# Designing a minibinder against a putative 3-methyladenine DNA glycosylase

The target is a putative 3-methyladenine DNA glycosylase from Actinomycetes.

Target sequence: MNYATAGVAASTVVENRDVTIERLHRAEPVDAARIVLGSTLVVGDVRIRIVEVEAYGGEKDGPWPDPASHSYRGRTPRNEVMFGPAGHLYVYRSYGMHFCMNVSYGPVGVAGGVLLRAGEVLDGCATVQARRPRVTRPAEWARGPGNLGSATGVTLAENGAALFESDSPVRLEVAESDGWVSGPRVGVSTAADRPWRFWIPESPAVSAYRRSPRAMSADEQMG

Starting binder sequence: MTKEEMIEILKENMTKYGFDGADNPEVLEEHADELHSQTGGNKEEFKKKLKEAKESMLAETKDPEQRENTIKFFDYLFKKLD

In silico complex, binder last:
Amino acid sequence: MNYATAGVAASTVVENRDVTIERLHRAEPVDAARIVLGSTLVVGDVRIRIVEVEAYGGEKDGPWPDPASHSYRGRTPRNEVMFGPAGHLYVYRSYGMHFCMNVSYGPVGVAGGVLLRAGEVLDGCATVQARRPRVTRPAEWARGPGNLGSATGVTLAENGAALFESDSPVRLEVAESDGWVSGPRVGVSTAADRPWRFWIPESPAVSAYRRSPRAMSADEQMG
Amino acid sequence: MTKEEMIEILKENMTKYGFDGADNPEVLEEHADELHSQTGGNKEEFKKKLKEAKESMLAETKDPEQRENTIKFFDYLFKKLD
Repeated sequence: MNYATAGVAASTVVENRDVTIERLHRAEPVDAARIVLGSTLVVGDVRIRIVEVEAYGGEKDGPWPDPASHSYRGRTPRNEVMFGPAGHLYVYRSYGMHFCMNVSYGPVGVAGGVLLRAGEVLDGCATVQARRPRVTRPAEWARGPGNLGSATGVTLAENGAALFESDSPVRLEVAESDGWVSGPRVGVSTAADRPWRFWIPESPAVSAYRRSPRAMSADEQMG
Repeated sequence: MTKEEMIEILKENMTKYGFDGADNPEVLEEHADELHSQTGGNKEEFKKKLKEAKESMLAETKDPEQRENTIKFFDYLFKKLD
């Protein structure tokens, strides 16, 4: 028996997919954000390590009510991916100009999403540079949710993509992150005290932290 | 084209269509930073982005009255850039 060829690689990929989907299905907002942080987003030849995320909860009457979430007032055609099976890509066009990407989590019928805010480009640099010709520093290629969308080339066509299926146009490869910090979400005026933004502090690709004028930062709360 | 000019256009567009953060300076600045990064502050590149936004809104709008309202609104925004 050839021990190295006994299906180790193929079996590992299948088993990790089912386990990861179940983890996201059972996750609460913070758990989901931590599962996604440090994972690799794969779109064609582009591979990006996610270094900053934000958790978003759901409906007013749900288990994780979140006034800052698209889902707070209920399901719409735009946000229905948030209410669907865990591990799917929710893409929306922010004010008509940027595509922003989220990973769904939670049970079917319970809205939840993890916003992808920043990433480090690991592979496909030529493709990313062609999409971002005016950005000469790689750390800035995917710094911010709109920039991340531009770097990957994702559009609404990828909305609903099953992130853990091998033939999906957008995939997520989960990896445990050893170091992270948390703090308030960027630009959220309601529920602004929740530490539902997570990032890898050593990464140069993390977006600039800016406190809402109407909210107290995690640093001020701790100081 | 400055980030402040982008913020003005962004704020009007976000307010018109009910996007979150239209009255939040931090959100507006983040979006303007991203647009400035993508366009290099070039007015013609920004106009291309605005045209894409118009086309995106029209693709999602089937009601003839709402479509006409959207066309008029974007014409107004383009005139502000002239």

All structures and effects on binding described here come from computation, and none has been measured in an experiment.

## Helix 2 and its neighbours

The first variant changes N to R at position 24, in the binder loop before helix 2, and Q to D at position 38, within that helix. N24 hydrogen-bonds to the backbone of target G187, and Q38 to target H98, N147 and S150. In predicted binding, this variant is greatly improved.

R24 reaches the backbone of target V186 as well as G187, and D38 forms a salt bridge with target R132. Longer reach and charge pairing may both help, but their contributions cannot be separated here. This variant becomes the template, the best design so far, on which new mutations are made.

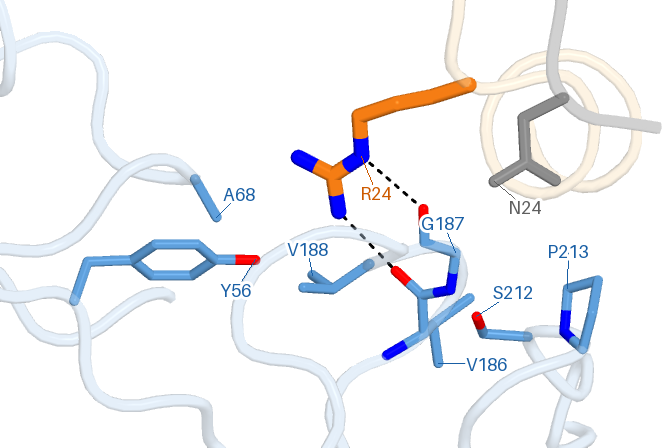
N to R at position 24 near target Y56, V186 and G187, with the old side chain gray, the new one orange and target residues blue. Here and below, any dashes link polar atoms that lie close in one sampled model; the text goes by what most predictions agree on, which may be fewer bonds.

Next come S to R at position 37 and E to L at position 60, in helix 3. S37 grazes target R132, R134 and V135, while E60 forms a salt bridge with target R93 and rests against L156. The predicted effect on target engagement is a large reduction, so the template stays.

The variant cannot be placed reliably on the target. Plausibly, R37 is repelled by the target's arginines while L60 gives up a useful charge pair.

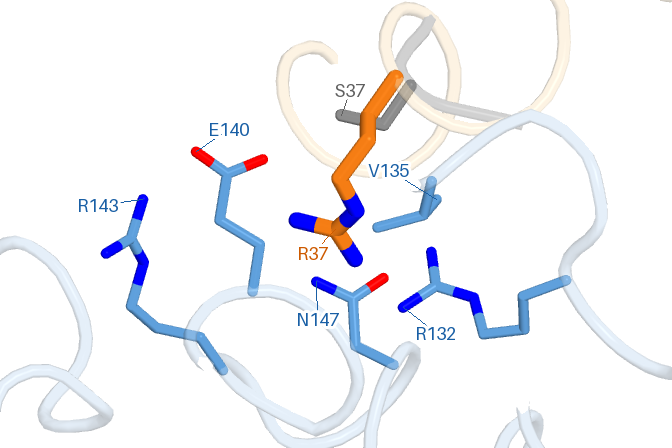
S to R at position 37, with target R132, V135 and R143.

Another variant returns R to N at position 24 and changes T to S at position 39. R24 hydrogen-bonds to the backbone of target V186 and G187, and T39 only brushes target R134. This pair gives a loss in predicted affinity and is not kept.

N24 makes only faint contact with target G187, S39 stays marginal, and binder D20 loses a salt bridge to target R78. Removal of the arginine seems the likelier cause, although it is not tested alone.

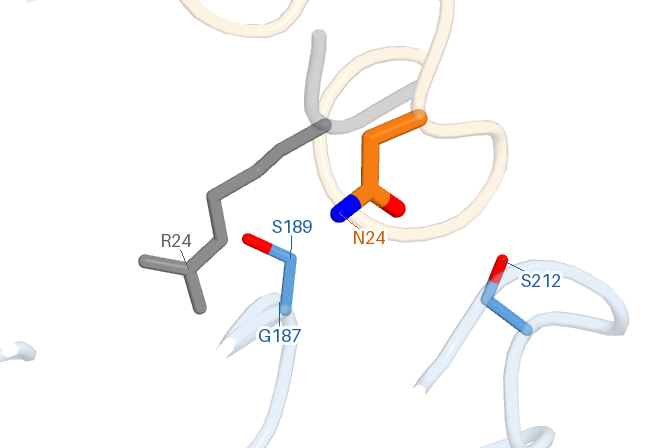
R to N at position 24, with target G187, S189 and S212.

Now consider D to L at position 38, where the aspartate pairs with target R132. The calculations indicate that this mutation strongly disfavors complex formation, and D38 is retained.

No dependable bound arrangement emerges. Leucine branches much as aspartate does but carries no charge and cannot hydrogen-bond through its side chain, which suggests that this site needs a polar, preferably acidic, group.

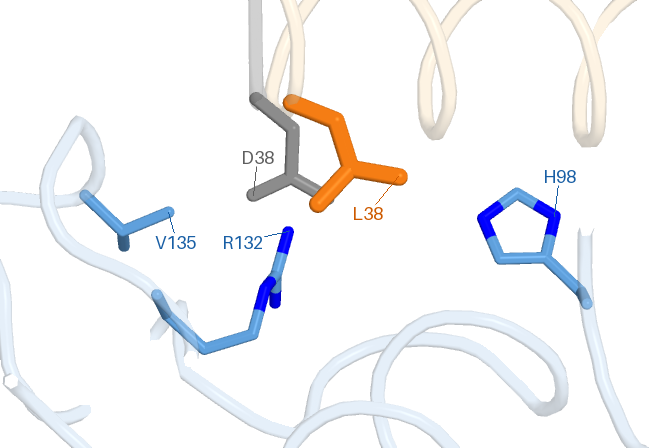
D to L at position 38, with target H98, R132 and V135.

The next variant combines E to W at position 30, in helix 2, with E to R at position 45, in helix 3. E30 forms a salt bridge with target R117 and lies against P145, and E45 pairs with target R134. If we introduce both, we expect much looser binding, so neither is adopted.

The model finds no convincing placement for this binder. Each mutation takes an acidic partner away from a target arginine, and R45 may add repulsion, so either could be responsible.

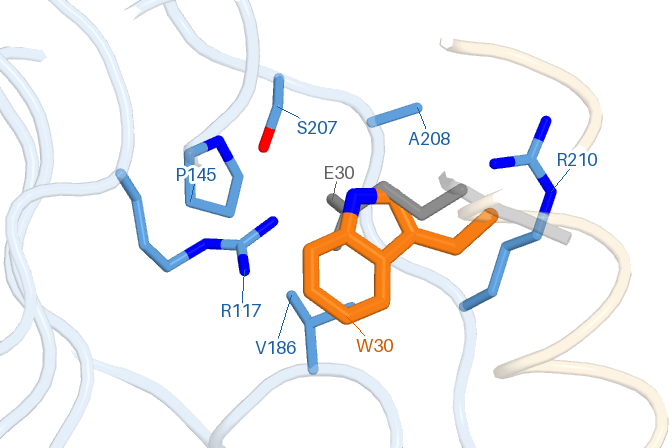
E to W at position 30, with target R117, P145 and V186.

## The loop between helices 1 and 2

Here the mutation is A to Q at position 22, where alanine has no persistent contact with the target. Binding-wise, the variant is predicted to be improved, and it becomes the template, carrying Q22 along with R24 and D38.

Q22 only skims target P67 and A68, which hardly explains the gain. Elsewhere, binder L10 and N13 settle against target Y95, and N13 hydrogen-bonds to its backbone, while some contacts disappear, including the salt bridge from binder D20 to target R78. The benefit may therefore be indirect, through a shift in how the binder sits.

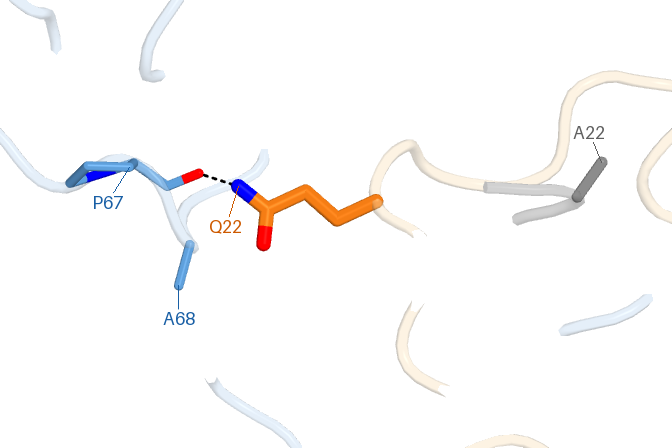
A to Q at position 22, with target P67 and A68.

## Around target Y95, M97 and H98

In helix 3, we take L to V at position 50, where leucine lies against target M97. The computed effect on target engagement is a large reduction relative to the template, which keeps L50.

V50 scarcely reaches target M97. Binder L10 also loses contact with target Y95 and M97, and N13 loses its backbone hydrogen bond, although binder Q22 and D23 pick up contacts. Valine is shorter and less suited to helices, so it probably weakens a hydrophobic cluster that also positions helix 1.

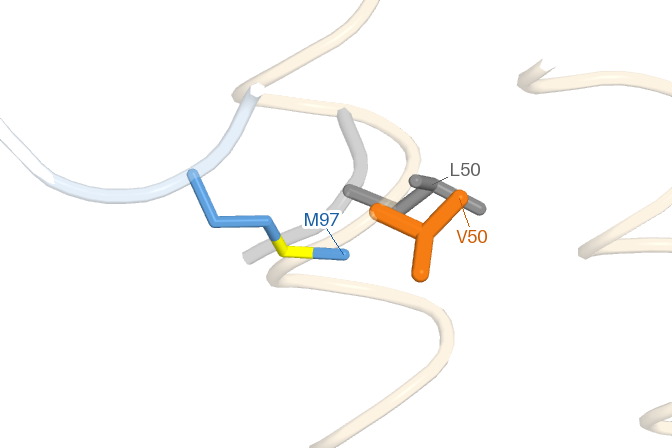
L to V at position 50, with target M97.

In helix 1, a variant pairs L to V at position 10 with N to Y at position 13. L10 touches target Y95 and M97, while N13 touches target Y95 and G96 and hydrogen-bonds to the Y95 backbone. The result is a loss in predicted affinity, and the template is unchanged.

V10 keeps target Y95 but loses M97, and Y13 hydrogen-bonds to the backbone of target G96 instead. Farther away, binder R24 loses its hydrogen bonds to target Y56 and V186. Either size change could reseat the binder, and the contacts gained elsewhere apparently do not compensate.

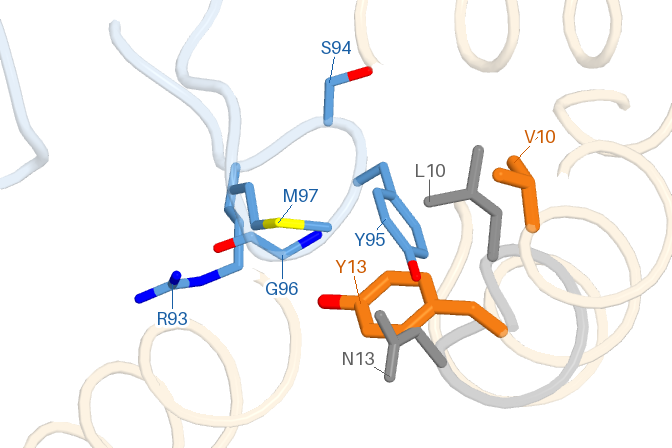
N to Y at position 13 and L to V at position 10, with target Y95, G96 and M97.

Helix 2 faces the same region, and here the mutation is H to N at position 31. H31 hydrogen-bonds to target S94 and H98 and sits against Y95 and H98. The calculations indicate that the mutation disfavors complex formation, so H31 stays.

N31 keeps the same partners, so its own contacts do not explain the result. The histidine ring may fill the space better, an idea consistent with binder V27 and F46 losing contact with target V186 and M97, respectively.

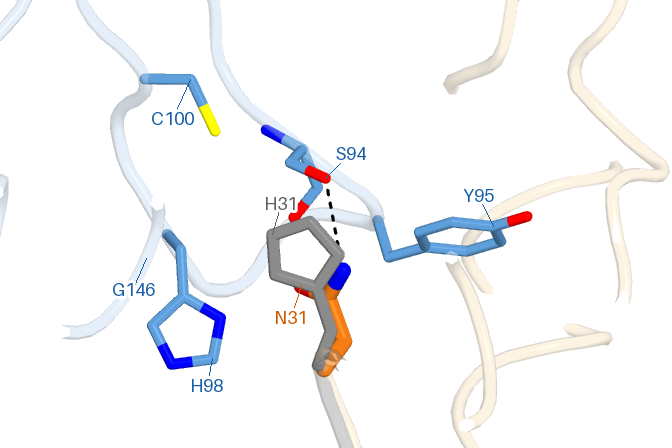
H to N at position 31, with target S94, Y95 and H98.

Next is K to R at position 49, a helix 3 residue in glancing contact with target M97. If we introduce it, we expect roughly steady binding, and the template keeps K49.

R49 comes near target M97, H98 and S150 without engaging any firmly. A swap that preserves charge at the rim of the interface probably has little to gain or lose.

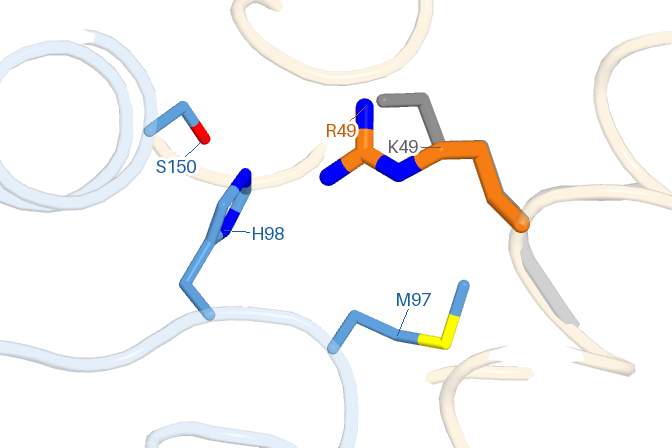
K to R at position 49, with target M97, H98 and S150.

## The side facing target R117

One variant combines E to K at position 30 with D to Y at position 38. E30 pairs with target R117 and rests on P145 and Y209, and D38 pairs with target R132. In predicted binding, this variant is severely impaired and is set aside.

Its position on the target is too uncertain for contacts to be read. Lysine would put a positive charge beside target R117, and tyrosine would offer target R132 a bulky neutral ring in place of an acid. Both are plausible causes.

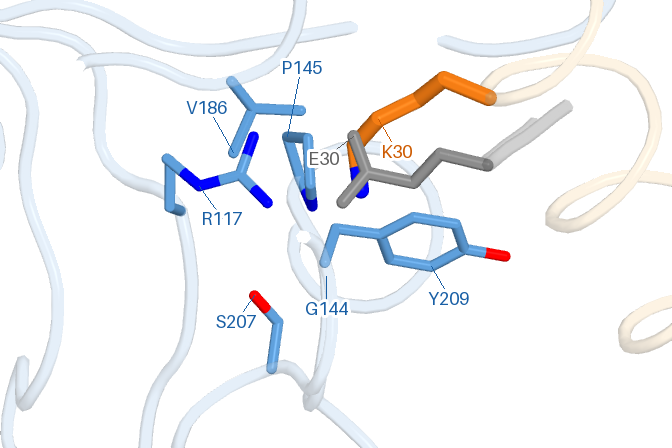
E to K at position 30, with target R117, P145 and Y209.

Another joins D to T at position 23 with E to W at position 30. The backbone of D23 hydrogen-bonds to target R214, and E30 has its salt bridge to target R117. Modelled target engagement is greatly reduced relative to the template, which again stays.

T23 lies against target Y95, while W30 makes only slight contact with target R117 and V186. Binder N13 and R24 also lose hydrogen bonds. The variants lacking E30 all fare much worse, which points to its salt bridge, but each carries a second mutation.

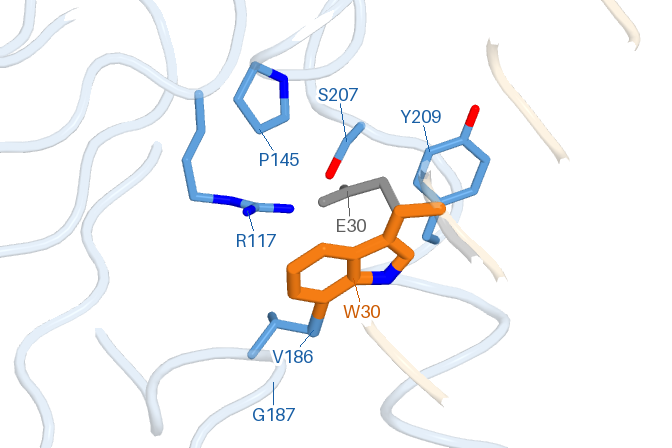
E to W at position 30, with target R117, V186 and Y209.

## Contacts near target Y95 and R93

In helix 1, consider M to L at position 14, where methionine leans on target Y95. The variant gives approximate parity in predicted affinity, and M14 is retained.

L14 touches the same ring, although binder N13 loses its contact with target G96. Either hydrophobic side chain seems able to serve here.

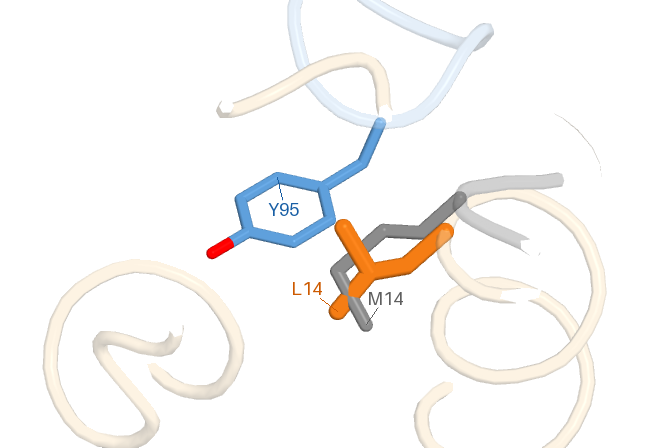
M to L at position 14, with target Y95.

In helix 3, the mutation is E to M at position 60, where glutamate pairs with target R93 and touches L156. The calculations indicate that it disfavors complex formation, so E60 remains.

M60 preserves the contact with target L156 but cannot form the salt bridge. Because this mutation is made alone, it supports the inference that the charge matters beyond simply filling space.

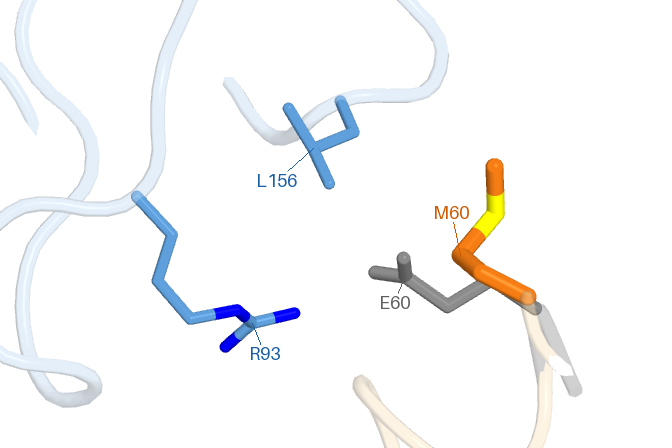
E to M at position 60, with target R93 and L156.

In helix 2, a variant changes V to F at position 27 and L to V at position 35. V27 sits against target V186, and L35 against target M97 and H98. If we introduce both, we expect looser binding, and neither is carried forward.

F27 trades target V186 for Y95 and P145, while V35 keeps target M97 but loses H98. Both positions remain hydrophobic, so the likely problem is shape, though it cannot be assigned to one mutation.

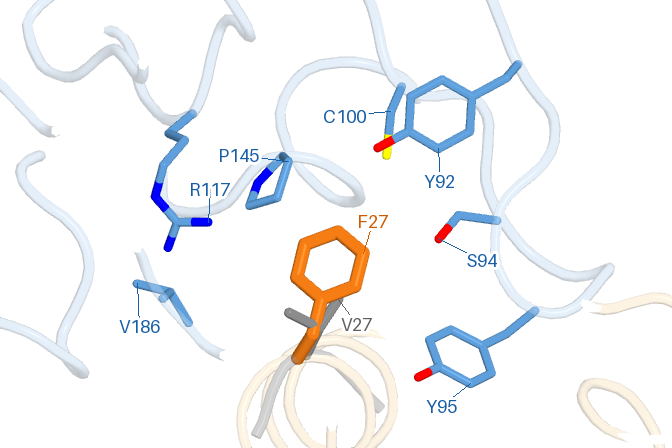
V to F at position 27, with target Y95, P145 and V186.

## The interface as a whole

The best design carries A to Q at position 22, N to R at position 24 and Q to D at position 38. It is predicted to bind far better than the starting binder, and its interface is modelled with confidence.

Final binder sequence: MTKEEMIEILKENMTKYGFDGQDRPEVLEEHADELHSDTGGNKEEFKKKLKEAKESMLAETKDPEQRENTIKFFDYLFKKLD

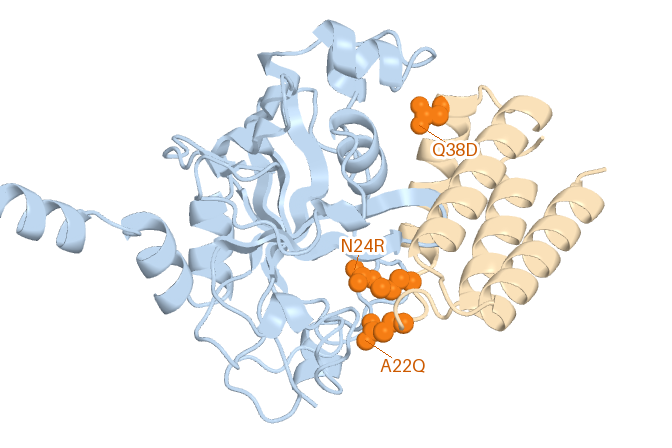
The whole final complex, with the target pale blue, the binder pale orange and side chains that differ from the start as orange spheres.

The predictions favor acidic binder residues opposite the target's arginines. Single mutations support D38 against target R132 and E60 against target R93. E30 against target R117 and E45 against target R134 fit the same pattern, on evidence from paired mutations only.

They also favor close packing around target Y95, M97 and H98. Binder position 50 prefers leucine to valine, and position 31 prefers histidine to asparagine, while L10, N13 and L35 appear to contribute. Position 14 accepts methionine or leucine, and peripheral position 49 accepts lysine or arginine. In the binder loop, glutamine is favored at position 22, perhaps indirectly, and position 24 probably benefits from a long hydrogen-bond donor that reaches target Y56 and the V186 backbone.

The predictions argue against removing the binder's paired acids, placing positive or bulky groups opposite the target's arginines, and shortening the leucines that surround target M97.